The patch of target that this binder covers is mostly greasy with charges around its rim. Helices supply Val51, Leu55, Met58, Phe123 and Phe127, while Asp48, Arg60, Arg124 and Lys128 offer charge. The target is a tail assembly chaperone from Alcaligenaceae, a kind of protein that helps build phage tails. The binder is a nanobody, numbered sequentially along the chain shown. No binding has been measured here: every structure and every outcome is computed.

Target sequence: MAFIPAKRPIVAFPISVSVYTEDGSTVELSFTAQYRRAQRQELTDLNDGAVNHGLRSMGREPIEREDGKPIPAWPYDSDDAFLVDRMVGWSGVQNASGGEKPFSKEALAEVLSDYPELVPALFRGFFKAHEGAREKN
Starting binder sequence: DVQLVESGGGVVQPGGSLRLSCVASGYTYGLNLMGWYRQAPGKEREKVAHIFFTGKINYADSAKGRFTISRDESKNTVYLQMNSLRPEDTAAYYCRADDWSLKKEYWGQGTLVTVSS

In silico complex, binder last:
């Protein structure tokens, strides 16, 4: 396929998380999450900011940039708030009747409330989506 | 819960190389950090290298230029390639992983690295 450059406002990442059912068995939740693409500088700031936010939550020392420039303060009150801001869609999420569940910020908030197990995977998925496809790291 | 198992330690001459492996099992979806620490006899445990969920890598000054951390997500494995080894690198090497949402840190049992002539 020839390379034809185009604008790429959305990034996506496949999500797969196992959760326990009420009887103790497991079920796999699989779908594709879609996010608003961060441009290079914003992505660098989000990467470094997310790392320091997490380190602070663990009581650990933050990292510093080699050039000494400050890492912007993390602007989100929670991982849920990050996801509500950055996610713009999904595919492979169904409603009870089996049809595609439409994406909305409200639907996302409800899903995260009912399935908190998805929050870490979706949060990581944002950063993974910007790395390009890989067979291994 | 997450279990971490290190391997690859051994005895090597100065200037030699070793590659350490750390395999994670259990609930690994939420791991935000994996990395390596070391503790020499009579000394405090110290960071060697971290690799974060964003792909960012952070090295201790003593490791820069000689050690390389890498990750194979398909195998839930983190590696530490150690080159140009010195007697000062002699220590027990421990794998660490964090789950920040649960505020849990996990440690392996360690693998011994001895650098001597």
């Amino acid at each position: 396929m020839a390379f034809i450059p185009a604008k790429r406002p959305i990034v996506a990442f496949p999500i797969s998380v196992s959760v326990y059912t009420e009887d103790g068995s497991t079920v796999e939740l699989s779908f594709t999450a879609q996010y608003r693409r961060a441009q290079r500088q914003e992505l660098t700031d989000l990467n470094d900011g997310a790392v320091n936010h997490g380190l602070r939550s663990m009581g650990r020392e933050p990292i510093e940039r080699e050039d000494g420039k400050p890492i912007p303060a993390w602007p989100y009150d929670s991982d849920d708030a990050f996801l509500v801001d950055r996610m713009v869609g999904w595919s492979g999420v169904q409603n009870a009747s089996g049809g595609e569940k439409p994406f909305s910020k409200e639907a996302l908030a409800e899903v995260l409330s009912d399935y908190p197990e998805l929050v870490p995977a979706l949060f990581r998925g944002f950063f993974k989506a910007h790395e390009g496809a890989r067979e291994k790291n | 819960d997450v279990q971490l198992v290190e391997s690859g330690g051994g005895v090597v001459q100065p200037g030699g190389s070793l590659r350490l492996s750390c395999v994670a099992s259990g609930y690994t979806y939420g791991l935000n950090l994996m990395g390596w620490y070391r503790q020499a006899p009579g000394k405090e445990r110290e960071k060697v290298a971290h690799i974060f969920f964003t792909g960012k890598i952070n090295y201790a000054d003593s490791a820069k230029g000689r050690f390389t951390i890498s990750r194979d997500e398909s195998k839930n494995t983190v590696y530490l390639q150690m080159n140009s080894l010195r007697p000062e690198d002699t220590a027990a090497y421990y794998c660490r992983a964090d789950d920040w949402s649960l505020k849990k840190e996990y440690w392996g049992q360690g693998t011994l690295v001895t650098v001597s002539s």

At the start, the binder's CDR2 does much of the work. Its Phe52 rests on Val51 and Leu55, Phe53 sits among Phe123, Arg124 and Phe127, Thr54 hydrogen-bonds to Asn47, and Lys56 forms a salt bridge with Asp48. From CDR1, Tyr29 touches Val17 and Ser18. From CDR3, Trp100 covers Val51, Gly54, Leu55 and Met58, and Glu105 pairs with Arg60. This design is the first running best. Each mutant below is built on whichever design holds that place.

Take binder Trp100 in CDR3, spread over target Val51, Gly54, Leu55 and Met58. Following W100Y, how does the mutant compare with the running best in its binding to the target?

Result: It is predicted to bind better, so Tyr100 is carried forward. Tyr100 keeps only Gly54 and Met58, but binder Asp98 now forms a salt bridge with target Arg60. That added charge pairing may outweigh the lost greasy contact.

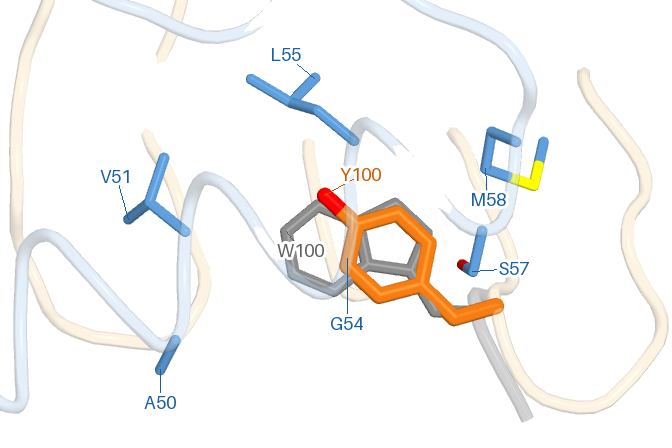
W100Y beside target Val51, Gly54, Leu55 and Met58, with the old side chain gray, the new one orange and the target's residues blue. Here and below, any dashes link polar atoms that lie close in one sampled model; the description keeps to bonds found in a majority of the models.

Next come two substitutions together. Binder Tyr29 in CDR1 touches target Pro120, and its backbone hydrogen-bonds to Arg124; Tyr100 touches Gly54 and Met58. Which direction does binding move with Y29F/Y100S?

Result: Upward, by prediction, and both substitutions are carried forward. Phe29 now rests on Val17, a greasy match. Ser100 still meets Gly54 and Met58, and binder Lys103 gains a hydrogen bond to the backbone of Ser57. The two changes came together, so neither can be credited alone.

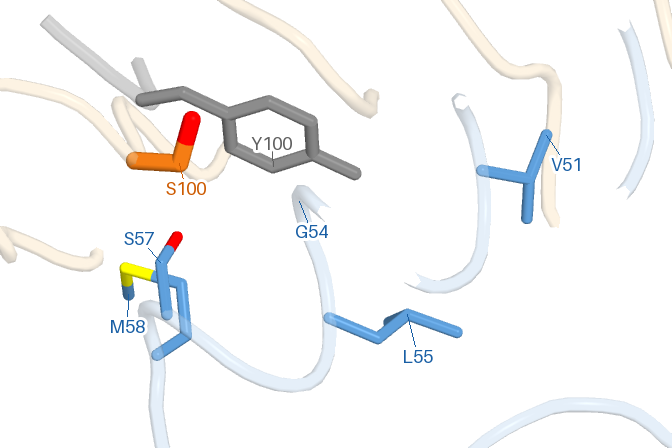
Y100S near target Gly54, Ser57 and Met58.

Binder Phe29 now lies against target Val17. What is F29V likely to do to binding?

Result: Likely diminish it, and the predicted drop is large. Val29 makes no steady contact with the target. Leu31 picks up Pro120, but Phe53 loses Arg124, Ser100 loses Gly54 and Lys103 loses its hydrogen bond to Ser57. Valine is smaller than phenylalanine and not aromatic, which probably leaves this spot poorly filled. The running best keeps Phe29.

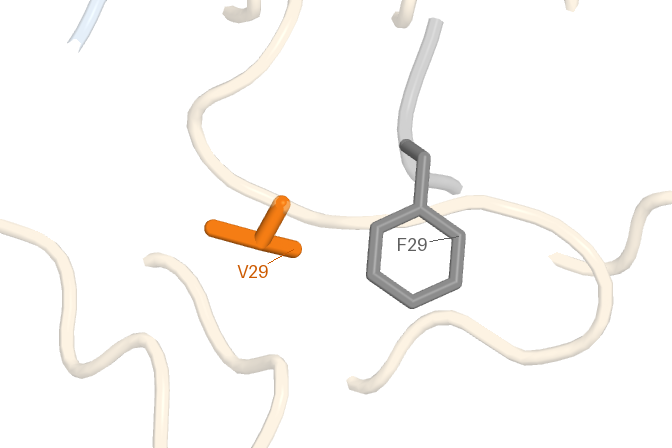
F29V, with the old binder laid onto the new pose and no target residue close enough to be drawn.

Binder Lys104, in CDR3, only grazes target Met58. I hope you don't mind my asking, but does K104R reduce how well the binder holds onto the target?

Result: No, the hold is predicted to be about the same. Arg104 grazes Met58 just as lysine did, and the positive charge is kept, so little has probably changed. The running best stays as it was.

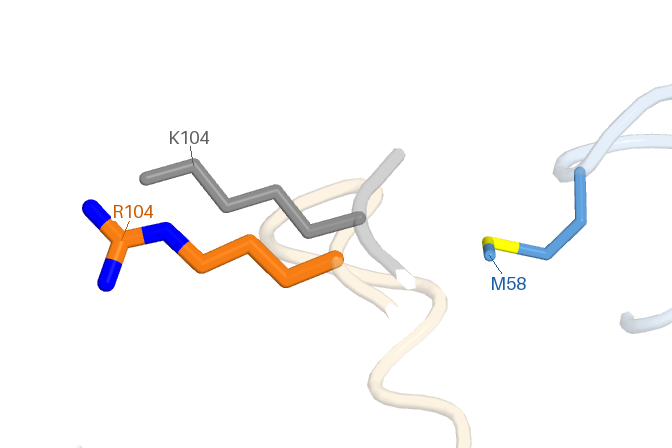
K104R beside target Met58.

In CDR1, binder Tyr27 lightly touches target Glu117, and Phe29 rests on Val17. Can you tell me, please, whether binding gets worse or better with the Y27Q/F29M mutant?

Result: Worse, most likely. Gln27 has no steady contact. Met29 leaves Val17 for Pro120 and Ala121, Phe52 gains Ile63, and Thr54 loses Val51. Losing two aromatic rings may matter here, though the pair can't be separated. Neither substitution is kept.

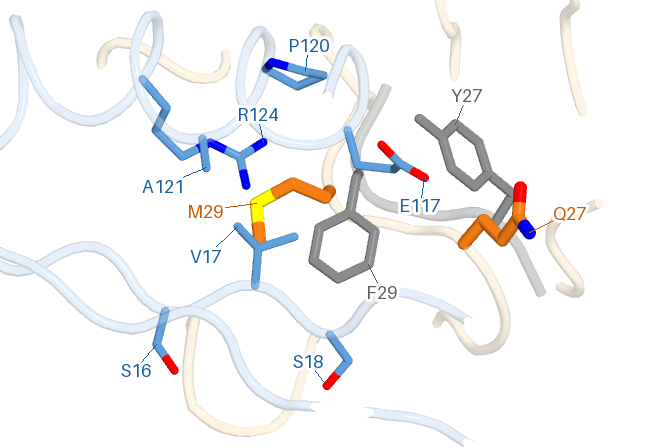
Y27Q and F29M near target Val17, Glu117, Pro120 and Ala121.

Binder Thr54 hydrogen-bonds to target Asn47 and also touches Val51 and Phe127. Asp98 sits on Met58 and forms a salt bridge with Arg60. Predict the consequence of T54L/D98N for target engagement.

Result: Probably much weaker engagement. Leu54 touches Leu43 and Asn47, while Asn98 only skims Leu55 and Met58. Leucine's side chain cannot hydrogen-bond and asparagine carries no charge, so both polar links are gone. The binder also settles in a different pose, which blurs any closer comparison. The running best is unchanged.

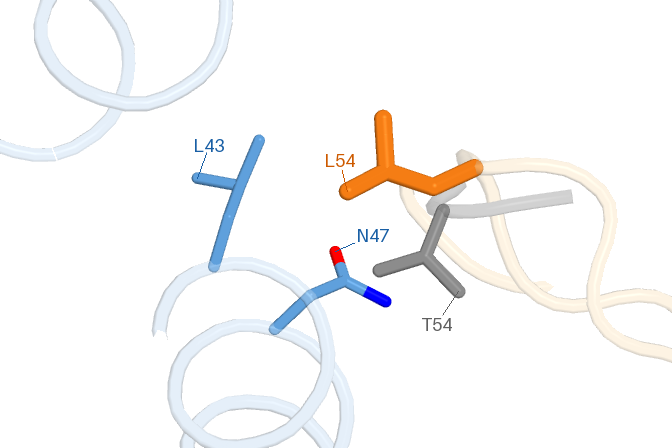
T54L near target Leu43 and Asn47, with the old binder laid onto the new pose.

Binder Glu105, in CDR3, forms a salt bridge with target Arg60. Following E105D, how does the mutant compare with the running best?

Result: It is predicted to bind comparably. Asp105 keeps the salt bridge with Arg60; the side chain is shorter, but the negative charge is probably what counts. Glu105 stays in the running best.

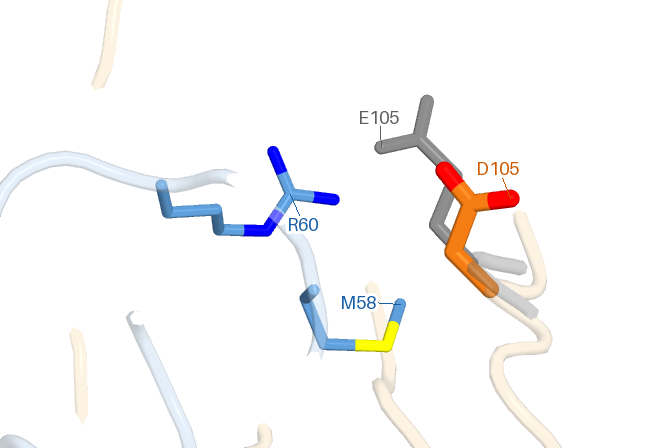
E105D beside target Met58 and Arg60.

Binder Gly30 lies close to target Pro120 with little contact, while Phe53 nestles among Ala50, Phe123, Arg124 and Phe127. Which direction does binding move with G30F/F53G?

Result: Downward, by prediction. Phe30 now rests on Pro120, and the backbone of Gly53 hydrogen-bonds to Arg124. Glu73 touches Arg124 but loses its salt bridge with Lys128, and Thr54 loses Val51. Glycine has no side chain to cover the greasy patch Phe53 filled, a likely cost that the new ring does not repay. Neither substitution is kept.

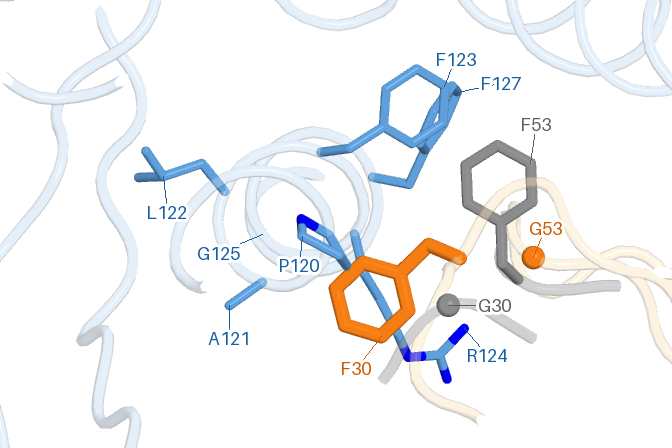
G30F and F53G near target Pro120, Phe123, Arg124 and Phe127.

Binder Ser100 touches target Gly54 and Met58, and Glu105 is paired with Arg60. What is S100D/E105L likely to do to binding?

Result: Likely diminish it, by a large predicted margin. Asp100 hydrogen-bonds to Ser57, and Leu105 lies against Met58 and Arg60. However, Arg60 loses its salt bridges with both position 105 and Asp98. Losing that charge pairing is a plausible cause, though the two substitutions are not separated. The running best stands.

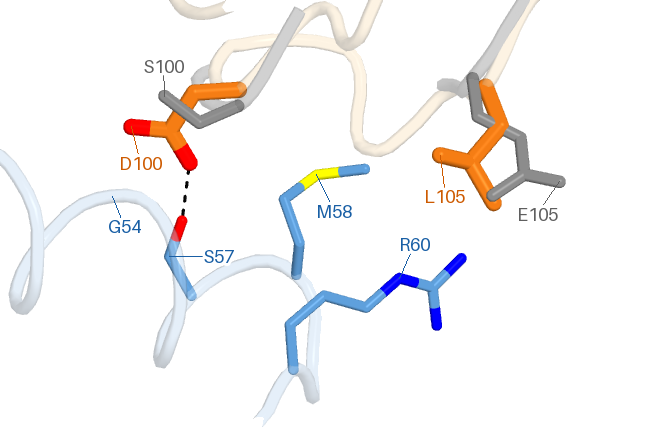
S100D and E105L near target Gly54, Ser57, Met58 and Arg60.

Binder Arg96 touches target Arg60, so two positive charges sit close together. Does R96S reduce how well the binder holds onto the target?

Result: No, the hold is predicted to be about the same. Ser96 makes no steady contact, while binder Tyr37 gains a hydrogen bond to Arg60. Relief from the like charges may offset the lost contact. Arg96 stays for now.

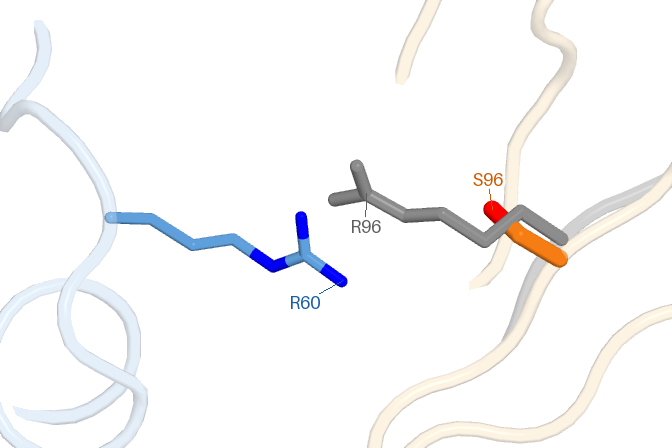
R96S beside target Arg60.

Binder Asp99 comes only marginally near target Met58. Can you tell me, please, whether binding gets worse or better with the D99E mutant?

Result: Most likely neither. Glu99 has the same marginal contact with Met58 and the same negative charge, so there is little to shift the prediction. The running best keeps Asp99.

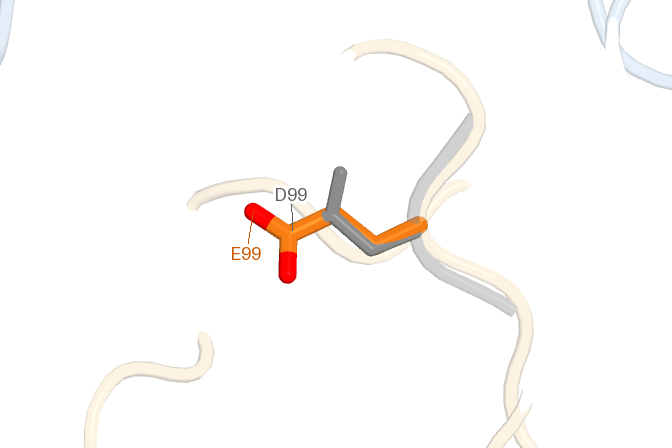
D99E, with no target residue close enough to be drawn.

In CDR2, binder Phe52 lies on target Val51 and Leu55. Lys56 forms a salt bridge with Asp48 and touches Val51 and Ile63. Predict the consequence of F52Y/K56Y for target engagement.

Result: Probably no real change in engagement. Tyr52 keeps Val51 and Leu55 and adds Ile63, while Tyr56 keeps only Ile63. Tyr27 gains a hydrogen bond to the backbone of Glu117, and both Tyr27 and Phe29 reach Pro120. Against that, the salt bridge goes, Thr54 loses its hydrogen bond to Asn47 and its contact with Phe127, and Ser100 loses Met58. Gains and losses may roughly cancel. The running best is unchanged.

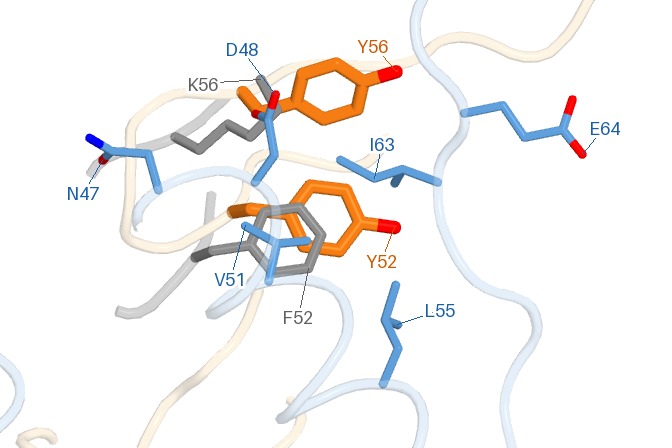
F52Y and K56Y near target Asp48, Val51, Leu55 and Ile63.

Binder Asp98 touches target Met58 and is paired with Arg60; its neighbor Asp99 only nears Met58. Following D98N/D99N, how does the mutant compare with the running best?

Result: It is predicted to bind far worse. The computed pose is too uncertain to read new contacts from. Asparagine is neutral, so the salt bridge with Arg60 can't be kept, which may be part of the reason. Both aspartates stay.

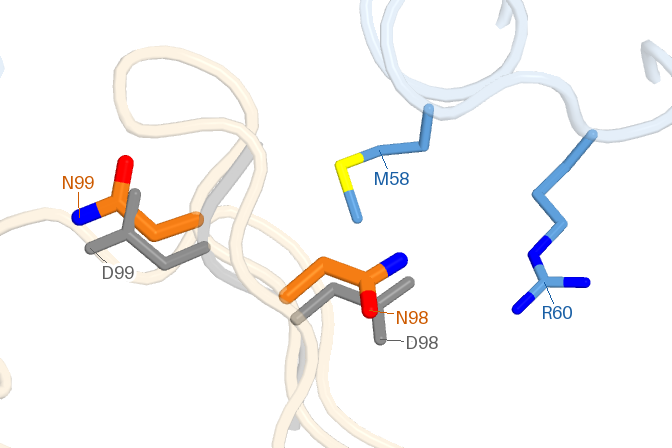
D98N and D99N near target Met58 and Arg60.

Binder Phe52 covers target Val51 and Leu55, and Thr54 hydrogen-bonds to Asn47 while touching Val51 and Phe127. Which direction does binding move with F52N/T54S?

Result: Sharply downward, by prediction. Again no reliable pose emerges, so contacts can't explain the drop. Polar asparagine is a poor match for Val51 and Leu55, which may contribute; the share due to T54S is unknown. Neither is carried forward.

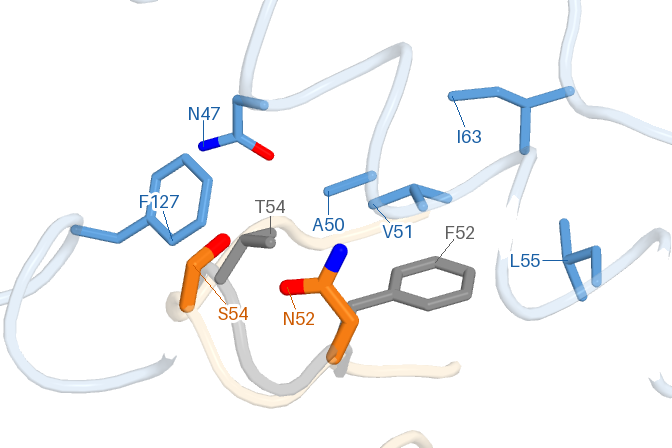
F52N and T54S near target Asn47, Val51, Leu55 and Phe127, with the mutant laid onto the earlier design's pose.

Now three substitutions at once. Binder Gly30 is just within reach of target Pro120, Phe52 covers Val51 and Leu55, and Phe53 sits among Ala50, Phe123, Arg124 and Phe127. What is G30Y/F52G/F53I likely to do to binding?

Result: Likely diminish it, with a large predicted loss. The pose is not dependable enough to list contacts. Two aromatic rings leave CDR2, which probably strips cover from the greasy patch, though the three changes can't be told apart. The running best stays.

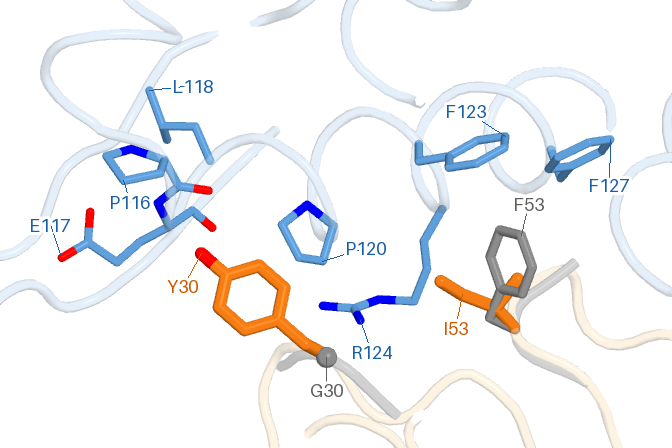
G30Y and F53I near target Pro120, Phe123, Arg124 and Phe127, with the mutant laid onto the earlier design's pose.

Binder Asp98 holds target Arg60 by a salt bridge and touches Met58, while Ser100 touches Gly54 and Met58. Does D98W/S100W reduce how well the binder holds onto the target?

Result: Yes, the hold is predicted to be greatly reduced. Trp98 covers Gly54, Leu55 and Met58, and Trp100 meets His53 and Gly54. Thr54 loses Val51, and Arg96 loses Arg60. The extra greasy contact apparently does not make up for the missing negative charge at position 98. Neither tryptophan is kept.

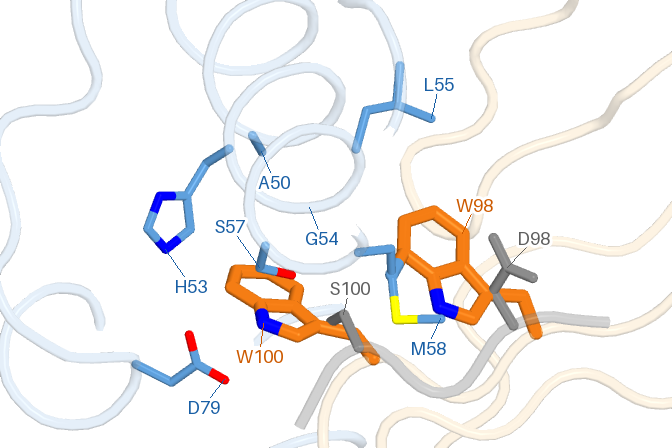
D98W and S100W near target His53, Gly54, Leu55 and Met58.

Three CDR3 substitutions follow. Binder Arg96 crowds target Arg60 with like charge, Ser100 touches Gly54 and Met58, and Glu105 is paired with Arg60. Can you tell me, please, whether binding gets worse or better with the R96L/S100W/E105D mutant?

Result: Better, most likely, and all three are carried forward. Leu96 touches Arg60 without the like charge, Trp100 covers Val51, Gly54 and Met58, and Asp105 keeps the salt bridge. Asn58 gains Ile63, while Thr54 loses Val51 and Lys103 loses its hydrogen bond to Ser57. E105D alone changed little, so the gain probably lies with the other two, which remain unseparated.

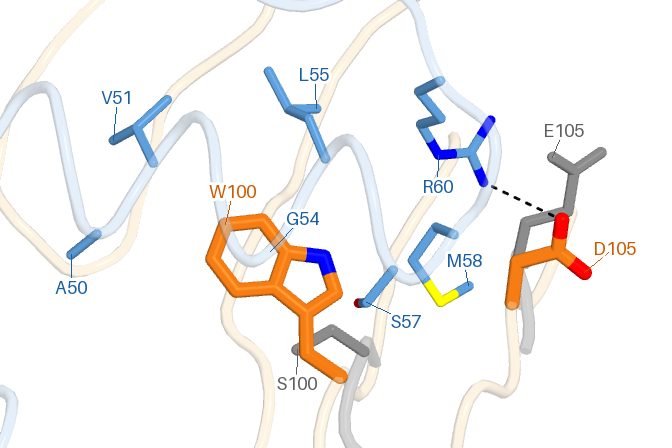
S100W and E105D near target Val51, Gly54, Met58 and Arg60.

Binder Leu31 skims target Arg124, Trp100 covers Val51, Gly54 and Met58, and Lys104 is at the edge of Met58. Predict the consequence of L31I/W100F/K104E for target engagement.

Result: Probably much weaker engagement. Phe100 keeps Gly54 and Met58 but loses Val51; Ile31 and Glu104 touch what their predecessors did. Phe53 loses Phe127, and Lys56 loses its contact with Asp48. These modest shifts don't fully explain so large a drop, although K104E does reverse a charge. None of the three is kept.

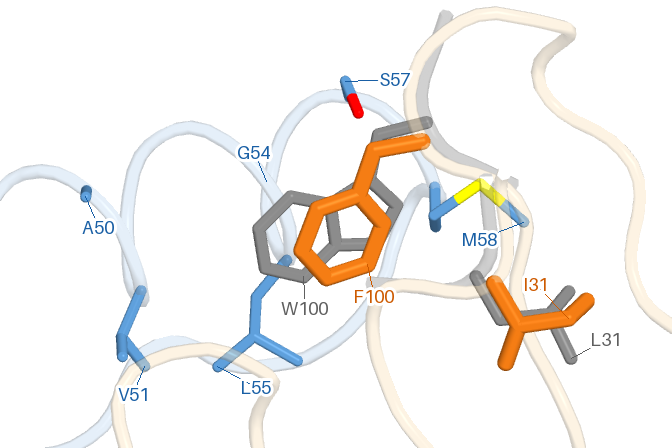
L31I and W100F near target Val51, Gly54, Leu55 and Met58.

The overall best is therefore the R96L/S100W/E105D mutant, predicted to bind far better than the starting design. It differs from the start by Y29F, R96L and E105D; position 100 has gone from tryptophan through tyrosine and serine back to tryptophan.

Final binder sequence: DVQLVESGGGVVQPGGSLRLSCVASGYTFGLNLMGWYRQAPGKEREKVAHIFFTGKINYADSAKGRFTISRDESKNTVYLQMNSLRPEDTAAYYCLADDWSLKKDYWGQGTLVTVSS

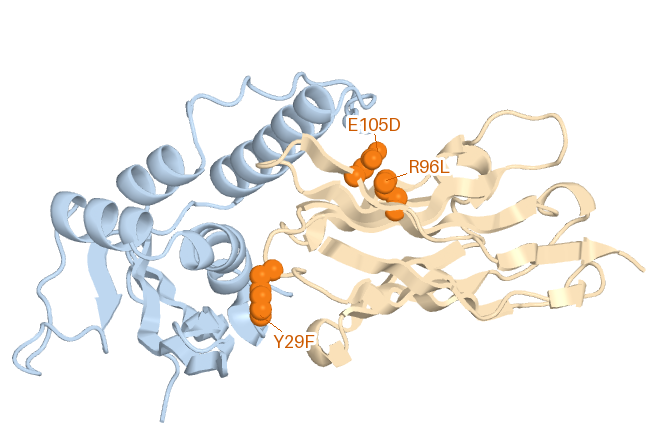
The whole final complex, target pale blue and binder pale orange, with the side chains that differ from the start as orange spheres.

What does this target want from a binder? The predictions favor aromatic side chains in CDR2. Position 52 faces target Val51 and Leu55: phenylalanine serves, tyrosine is tolerated alongside K56Y, and asparagine and glycine appear only in mutants with large losses. Position 53 fills the patch around Phe123 and Phe127, and losing its phenylalanine went with weaker predicted binding each time, always in company. Thr54, beside Asn47, is best left alone, though it was never tested singly.

At position 29, phenylalanine is favored. Valine alone costs a great deal, and methionine did poorly together with Y27Q.

Arg60 wants negative charge. Keep aspartate at 98, since every mutant lacking it fell far, and an acid at 105, where glutamate and aspartate look equivalent. Position 96 needs no positive charge: serine is neutral there, and leucine belongs to the best design.

Position 100 depends on its surroundings. Tryptophan suits the final design, yet tyrosine beat it at the start, so retest it whenever its neighbors change. Avoid trading charge for grease near Arg60, or aromatic rings for small or polar side chains over the greasy patch.